A minibinder against a helix and strand surface of Darcynin 1

The surface that the binder covered on Darcynin 1, a protein from Actinomycetes, lay where a helical segment met neighboring strands. It combined aromatic and aliphatic side chains with several acidic residues and an arginine. Every structure and binding effect described here was inferred by computation, and none was measured.

Target sequence: MSEIQPQPRFTIFVHLTALPAWLALGRPERQQIIAEHVEPLLERHSAVQVRWFDAEAWAAAPSDVLMATTDDPTAWSDLFEGLRDSPLWSVPYFRVDMVLPTVEDGFADYERRTGQRD

Starting binder, 88 residues: GEERVKELARRLKDVVKRGGSDEEILDVALQLAKASGEPHLKDRFRDRARRDPDFFLVMVYIFLWNLEAKYGSRVIREAIREIYRRIR

In silico complex, binder last:
């Protein structure tokens, strides 16, 4: 039997709702804002792997979901504060609906702890 | 409720601004968890404050963001910024 003590790996989901100022923009303007203010932040905070999802097809809220994976929660807070200081929040273009920290493989962890079948 | 949450958020901001200890921050965070209807967070805050103080502060930061999403209060937004300054 091997013993493993891995570092925790966190996935933090942020639910966002696009606000009227964002919705009023055309595609080129939205692209410019992302390229100018968001992409550089993501590059500077490479300890956090970020994916941005468009949720609009199924619900009015959230309109977007950010999925951020890292083994360093303080790196995530640095990235998120950078976003807070950007036009995304200062105009504002988006509202934060929820921040949900998670740990991957919670079911597998449960089975390891209990060692049992139903 | 909401008024108690805002009062505690103000207290948290003030504790952090005056250089209060992690123990003082924890005490306010526990009261916030209760006031916000999230008493289950109390054991998580206690555990993290002992084992990983930097992670504890990030948990408080996240918790404040969820309170801000719920209440939309200037004092909660100010507390978020003060906690972040402490993280860095």
């Amino acid at each position: 039997m091997s013993e493993i003590q891995p570092q925790p790996r966190f996935t933090i989901f942020v639910h966002l709702t696009a606000l009227p100022a964002w919705l009023a923009l055309g595609r080129p303007e939205r692209q410019q804002i992302i390229a100018e203010h968001v992409e550089p932040l993501l590059e500077r905070h490479s300890a956090v792997q970020v994916r941005w999802f468009d949720a609009e097809a199924w619900a009015a809220a959230p309109s977007d979901v950010l999925m951020a994976t890292t083994d360093d929660p303080t790196a995530w807070s640095d990235l998120f504060e950078g976003l807070r200081d950007s036009p995304l929040w200062s105009v504002p273009y988006f509202r934060v609906d929820m921040v949900l920290p998670t740990v991957e493989d919670g079911f597998a962890d449960y089975e390891r702890r209990t060692g049992q079948r139903d | 409720g909401e008024e108690r949450v805002k009062e505690l958020a103000r207290r948290l901001k003030d504790v952090v601004k005056r250089g209060g200890s992690d123990e003082e921050i924890l005490d306010v965070a526990l009261q916030l968890a209760k006031a916000s209807g999230e008493p289950h967070l109390k054991d998580r805050f206690r555990d993290r404050a002992r084992r990983d103080p930097d992670f504890f502060l990030v948990m408080v930061y996240i918790f404040l963001w969820n309170l801000e999403a719920k209440y939309g209060s200037r004092v909660i937004r100010e507390a978020i910024r003060e906690i972040y300054r402490r993280i860095r």

The binder's fourth helix reached both the helical and strand residues of the target, while its fifth lay along the largely polar side of the helical segment. Each mutant was made from the running best, initially the starting design, and compared with it.

The first mutant, with isoleucine in place of Phe55, valine in place of Trp65 and tyrosine in place of Asn66, ranked far lower. Phe55 had rested on target Phe10 and Pro73, Trp65 on target Phe80, Arg84 and Val96, and Asn66 on target Val99. The mutant could not be placed reliably, leaving its contacts unknown and no single mutation accountable.

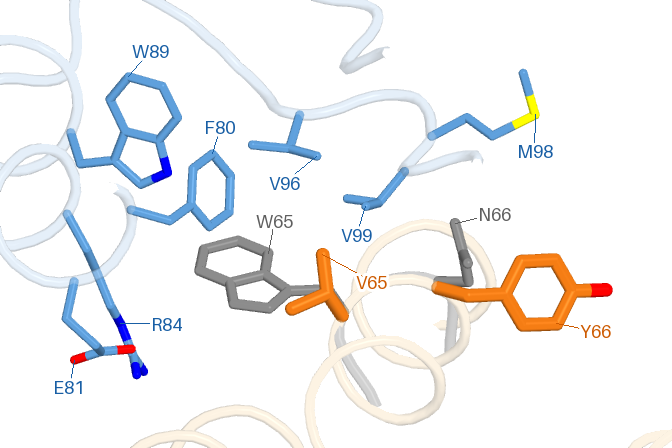
Valine in place of Trp65 and tyrosine in place of Asn66 are overlaid on the earlier pose near target Phe80 and Val99, with old side chains gray, new ones orange and target residues blue. In every panel, a dashed line is a polar contact in that particular model; only those that persist from model to model count as bonds in the text.

Alanine in place of Phe55, methionine in place of Ile80 and histidine in place of Arg81 were together predicted to diminish binding greatly. On the fifth helix, Ile80 had only grazed the target, whereas Arg81 had formed salt bridges with target Glu81 and Asp85. No dependable pose emerged, but both charge pairing and aromatic packing may have suffered.

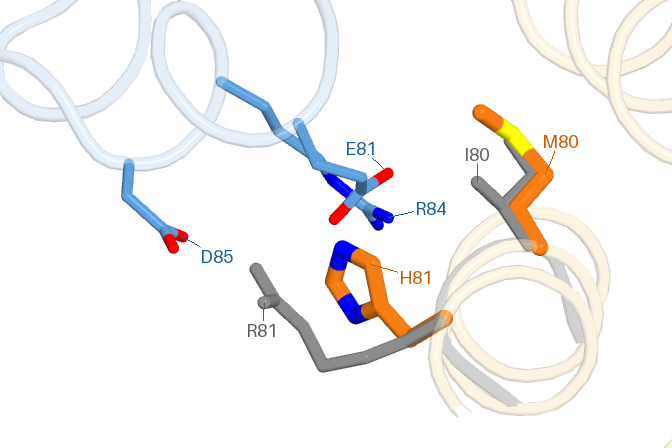
Histidine in place of Arg81 and methionine in place of Ile80 are overlaid near target Glu81, Arg84 and Asp85.

With valine in place of Phe55, phenylalanine in place of Tyr84 and histidine in place of Arg88, predicted binding was sharply reduced. Besides the ring at position 55, this removed the hydroxyl with which Tyr84 presumably made its hydrogen bond to target Asp78. Arg88, in a loop, had made no consistent contact, and the new interface was unresolved.

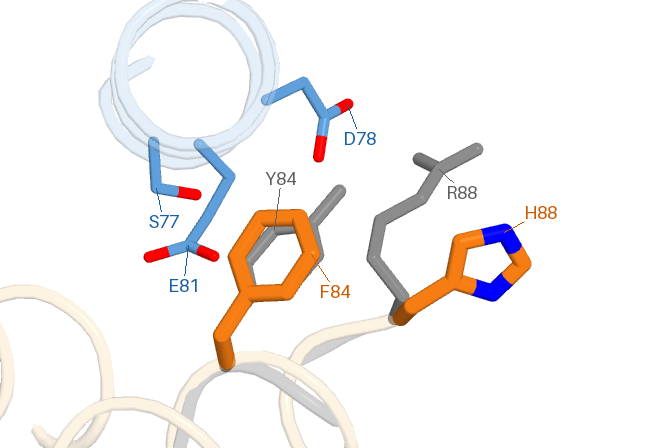
Phenylalanine in place of Tyr84 and histidine in place of Arg88 are overlaid with target Ser77, Asp78 and Glu81.

Glycine in place of Phe55 was computed to be highly unfavorable, and gave no trustworthy pose. Glycine offers no side chain to cover target Phe10 and Pro73, and it also tends to loosen helices, so either effect could have contributed.

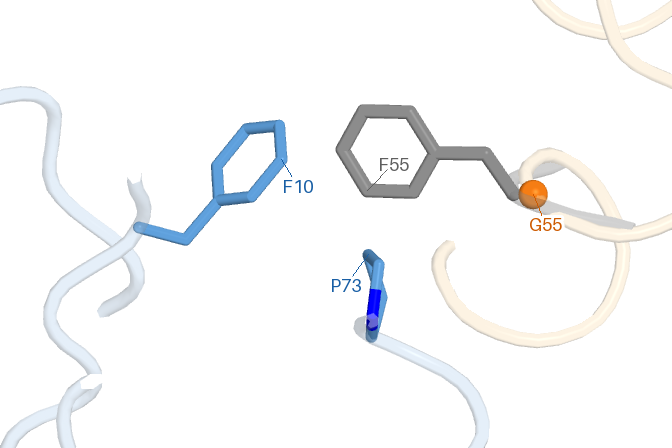
Glycine in place of Phe55 is overlaid beside target Phe10 and Pro73.

A mutant carrying aspartate in place of Phe55, alanine in place of Val58 and isoleucine in place of Ala69 ranked much lower. Val58 had lain against target Pro73 and Thr74, and Ala69 against target Asp97. Lost nonpolar contact and crowding were both plausible, though the uncertain model could confirm neither.

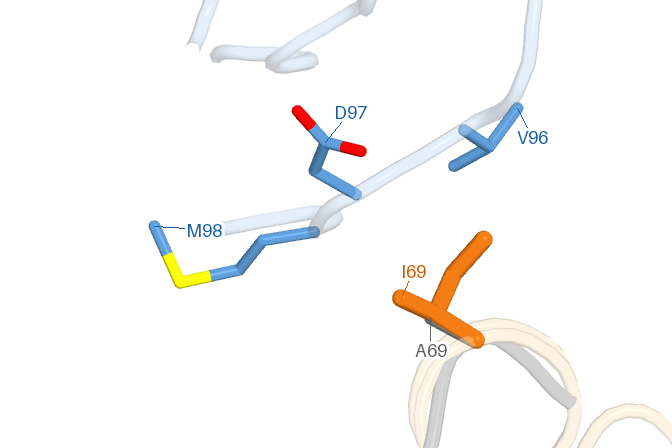
Isoleucine in place of Ala69 is overlaid near target Val96, Asp97 and Met98.

Isoleucine in place of Asn66 was predicted to destabilize the complex severely. Asn66 had formed a hydrogen bond to the backbone of target Val99, which a hydrocarbon side chain cannot do. The new arrangement was unclear, but this strand probably needed a polar partner.

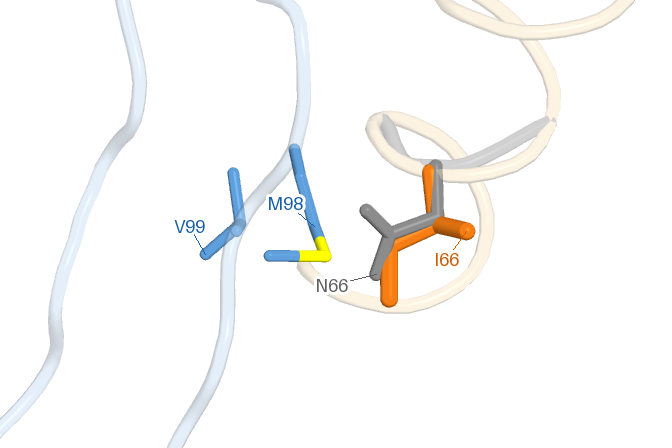
Isoleucine in place of Asn66 is overlaid beside target Met98 and Val99.

Combining aspartate in place of Phe55, methionine in place of Ile80 and lysine in place of Arg81 greatly reduced predicted binding. Lysine kept the charge that had paired with target Glu81 and Asp85, while aspartate put a charge where a ring had met target Phe10 and Pro73. The pose was unreliable, and the three effects could not be separated.

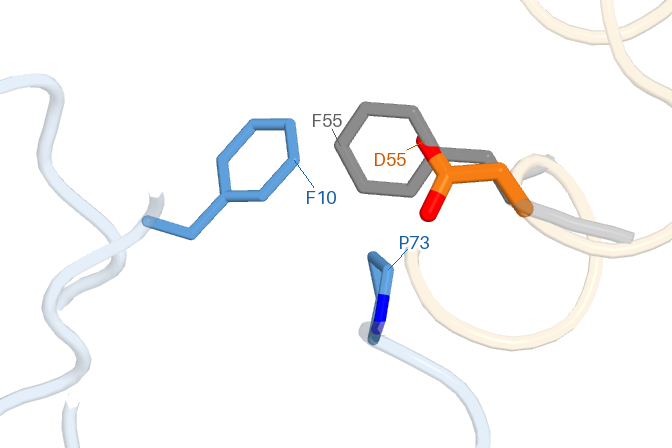
Aspartate in place of Phe55 is overlaid near target Phe10 and Pro73.

Tyrosine in place of Trp65 ranked far lower, with no convincing placement on the target. An aromatic ring alone was evidently insufficient, perhaps because tyrosine's shape and hydroxyl fitted poorly near target Phe80 and Val96.

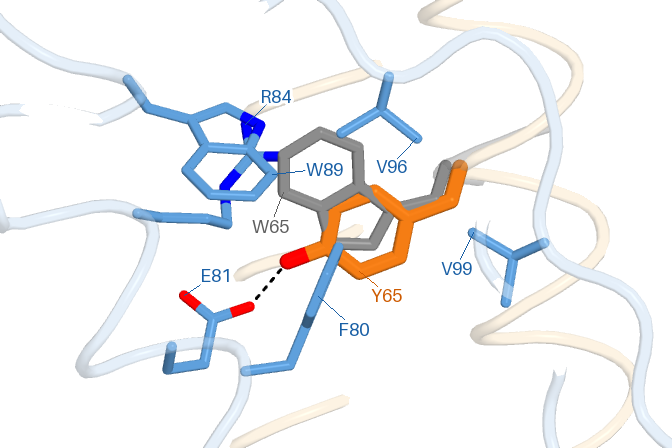
Tyrosine in place of Trp65 is shown with target Phe80, Arg84 and Val96.

Methionine in place of Arg81 was predicted to diminish binding markedly. Although long and flexible, methionine cannot form salt bridges with target Glu81 and Asp85. Its own contacts were undetermined, but the result suggested that those bridges outweighed any repulsion between binder Arg81 and nearby target Arg84.

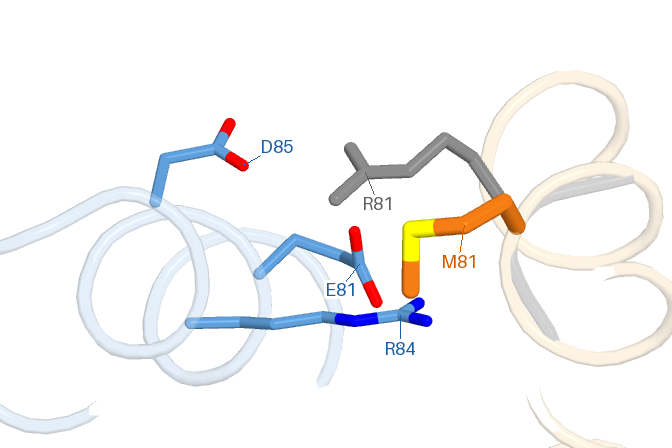
Methionine in place of Arg81 is overlaid near target Glu81, Arg84 and Asp85.

Leucine in place of Trp65 was predicted to boost binding greatly, and this mutant became the running best. Leucine retained contact with target Phe80 and Arg84, gave up Val96, and reached Trp76 and Val99. Binder Glu68 also gained a salt bridge with target Arg84. The compact, branched side chain seemed to fit between the target's helix and strand better than the bulky indole had.

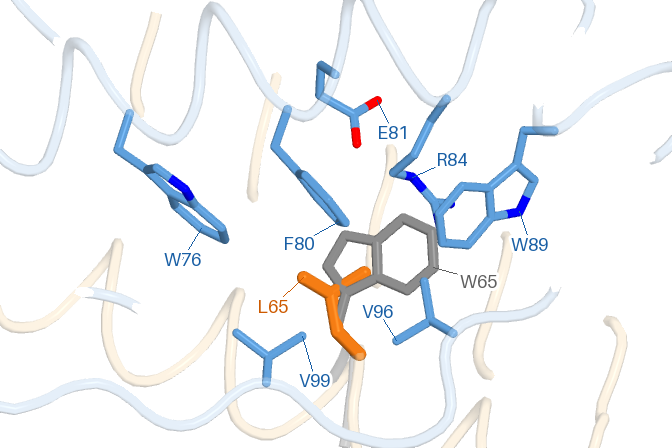
Leucine in place of Trp65 is shown among target Trp76, Phe80, Arg84 and Val99.

Leucine in place of Val58, phenylalanine in place of Leu65 and isoleucine in place of Ala69 were jointly computed to be very unfavorable. All three enlarged fourth-helix side chains that already touched the target, at Pro73, Phe80 and Asp97 among others. Overpacking was a reasonable inference, although no reliable structure showed it.

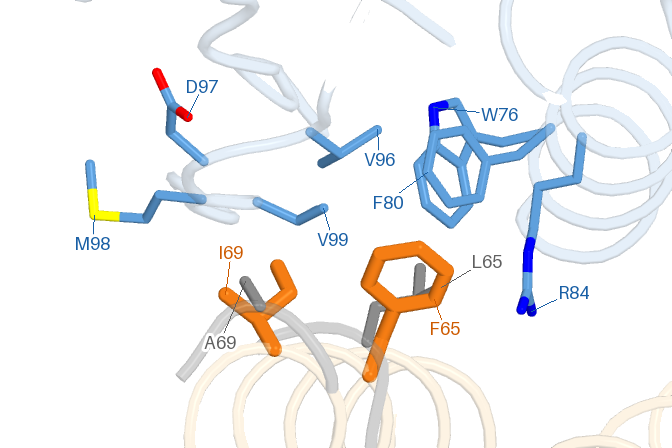
Phenylalanine in place of Leu65 and isoleucine in place of Ala69 appear with target Trp76, Phe80 and Asp97.

With leucine in place of Phe55, predicted binding was much reduced and the binder's position became uncertain. Nonpolar character alone apparently did not satisfy target Phe10 and Pro73, which may have required the broad, flat face of a ring.

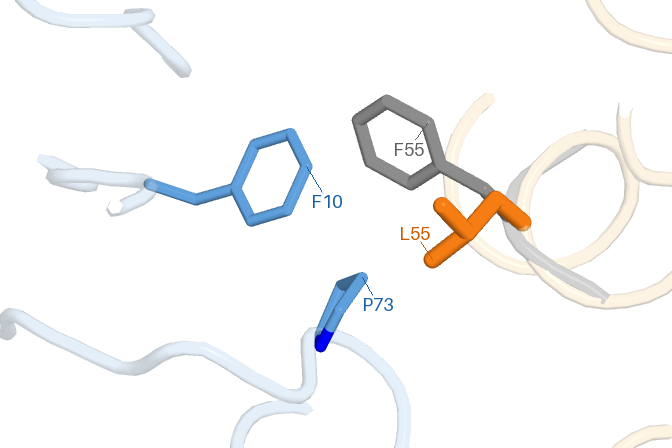
Leucine in place of Phe55 is overlaid beside target Phe10 and Pro73.

Lysine in place of Asp54 ranked higher and joined Leu65 in the running best. Aspartate had scarcely reached target Thr74 from the fourth helix, whereas lysine lay against it, and binder Tyr61 gained a hydrogen bond to the backbone of target Glu81. The longer side chain may have helped, as may a positive charge facing a generally acidic surface.

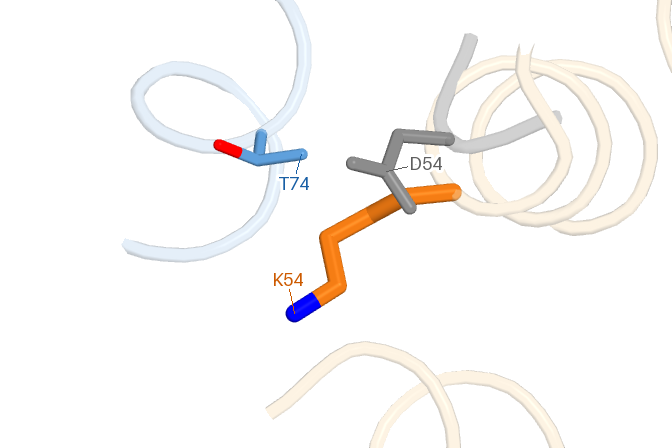
Lysine in place of Asp54 is shown beside target Thr74.

Glutamine in place of Glu68 was predicted to destabilize the complex strongly, leaving no well-defined pose. Because glutamine keeps roughly the size of glutamate without its charge, loss of the salt bridge from the fourth helix to target Arg84 was the likely cause.

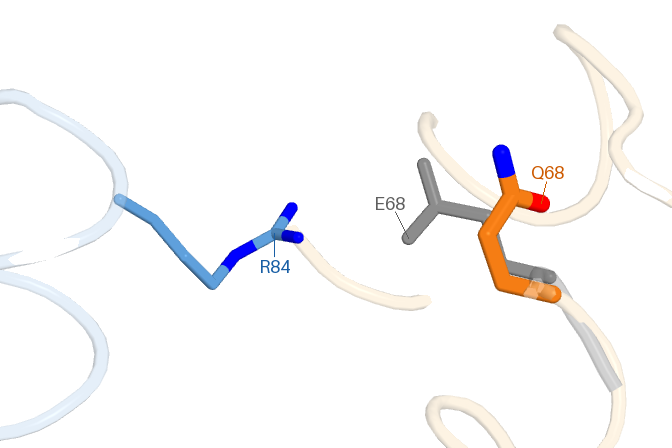
Glutamine in place of Glu68 is overlaid near target Arg84.

Serine in place of Ala69 ranked far lower. Alanine's contact with target Asp97 gave way to a glancing one with target Arg84 as the binder shifted. Binder Phe55 and Val58 gained contacts with target Val103 and Phe10, respectively, but binder Tyr61 lost its backbone hydrogen bond. Even one added hydroxyl appeared enough to disturb the seating of the helix.

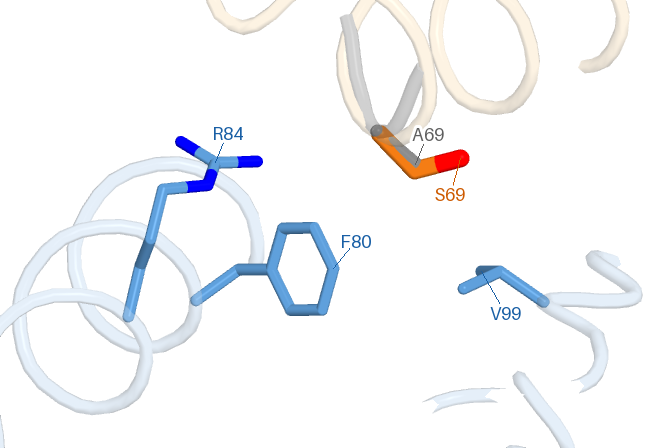
Serine in place of Ala69 is shown with target Phe80, Arg84 and Val99, the old binder overlaid on the new pose.

Tyrosine in place of Phe55 left predicted binding essentially unchanged, and the running best kept phenylalanine. Tyrosine covered the same target residues, Phe10 and Pro73, supporting a preference for an aromatic ring here. Binder Tyr61 again lost its bond to the target backbone, which suggested that this bond was not decisive alone.

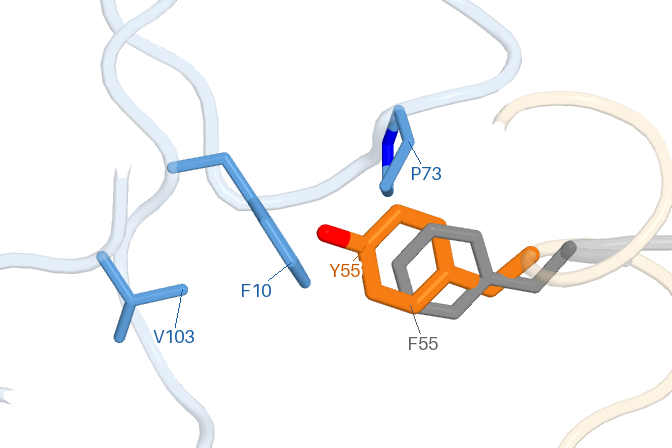
Tyrosine in place of Phe55 appears with target Phe10, Pro73 and Val103.

A mutant with leucine in place of Val58, phenylalanine in place of Leu65 and phenylalanine in place of Asn66 ranked much lower. It added bulk where the binder had met target Pro73, Trp76 and Phe80, and removed the amide facing the backbone of target Val99. Without a credible pose or separate tests, the cost could not be assigned.

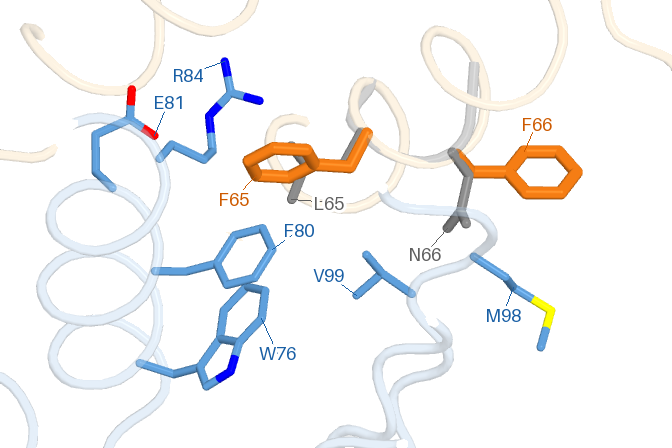
Phenylalanines in place of Leu65 and Asn66 are overlaid near target Trp76, Phe80 and Val99.

Leucine in place of Tyr61 was computed to be strongly unfavorable. From the fourth helix, tyrosine had spanned target Trp76, Ser77, Phe80 and Glu81, hydrogen bonding to the last. Leucine instead met target Phe10 and Pro73 in a different pose, suggesting that the ring and hydroxyl had helped orient the binder.

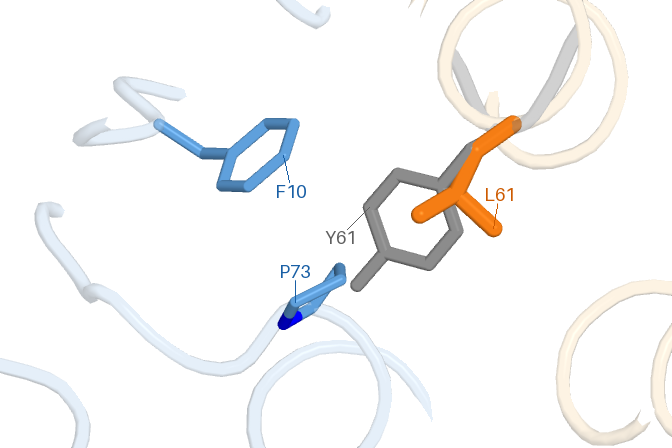
Leucine in place of Tyr61 is shown with target Phe10 and Pro73, the old binder overlaid on the new pose.

Glutamate in place of Lys34, leucine in place of Arg44 and aspartate in place of Arg77 together improved predicted binding, and all three were kept. Positions 34 and 44, on the binder's second and third helices, made no persistent target contact before or after. On the fifth helix, Arg77 had brushed target Arg84, and Asp77 formed a salt bridge with it. Exchanging like charges for opposite ones was a plausible explanation, but no mutant isolated it.

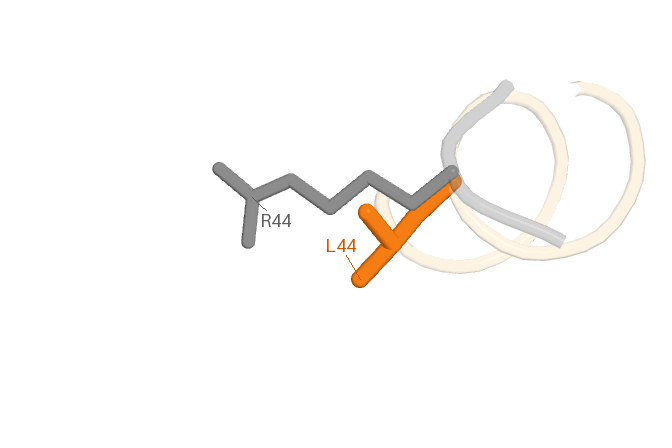
Leucine in place of Arg44 is shown, with no target residue close enough to draw.

This mutant was the best design overall and ranked far higher than the start, from which it differed by Glu34, Leu44, Lys54, Leu65 and Asp77.

Final sequence: GEERVKELARRLKDVVKRGGSDEEILDVALQLAEASGEPHLKDLFRDRARRDPKFFLVMVYIFLLNLEAKYGSRVIDEAIREIYRRIR

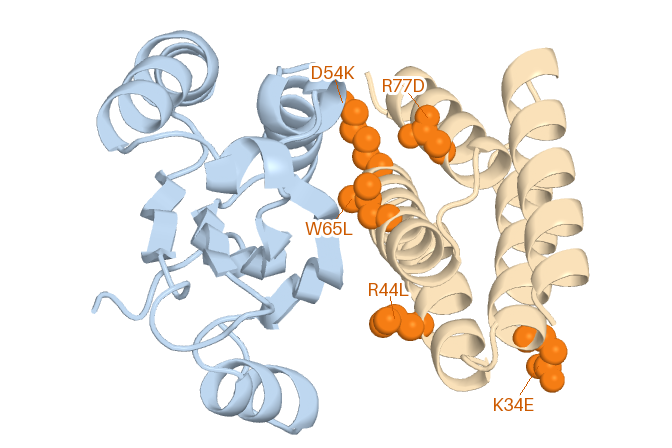
The final complex is shown with the target pale blue, the binder pale orange and side chains that differ from the start as orange spheres.

On the binder's fourth helix, the predictions favored phenylalanine or tyrosine at 55 against target Phe10 and Pro73, tyrosine at 61 across the target helix, and leucine at 65 against target Trp76, Phe80 and Val99. They also favored asparagine at 66 to bond with the target strand, alanine at 69, and lysine over aspartate at 54. Binder Val58, Ile62, Tyr84 and Ile87 supplied further packing, though none was varied alone.

Around this core, the predictions favored complementary charges, with binder Arg81 facing target Glu81 and Asp85, and an acidic residue facing target Arg84. Binder Glu68 had filled that role earlier, whereas the final model showed Asp77 doing so, along with a salt bridge from binder Arg88 to target Asp78. The changes they disfavored were removing the ring at binder position 55 or 61, placing an aromatic residue at 65, making 66 nonpolar or 69 polar, and neutralizing a residue that paired with a target charge.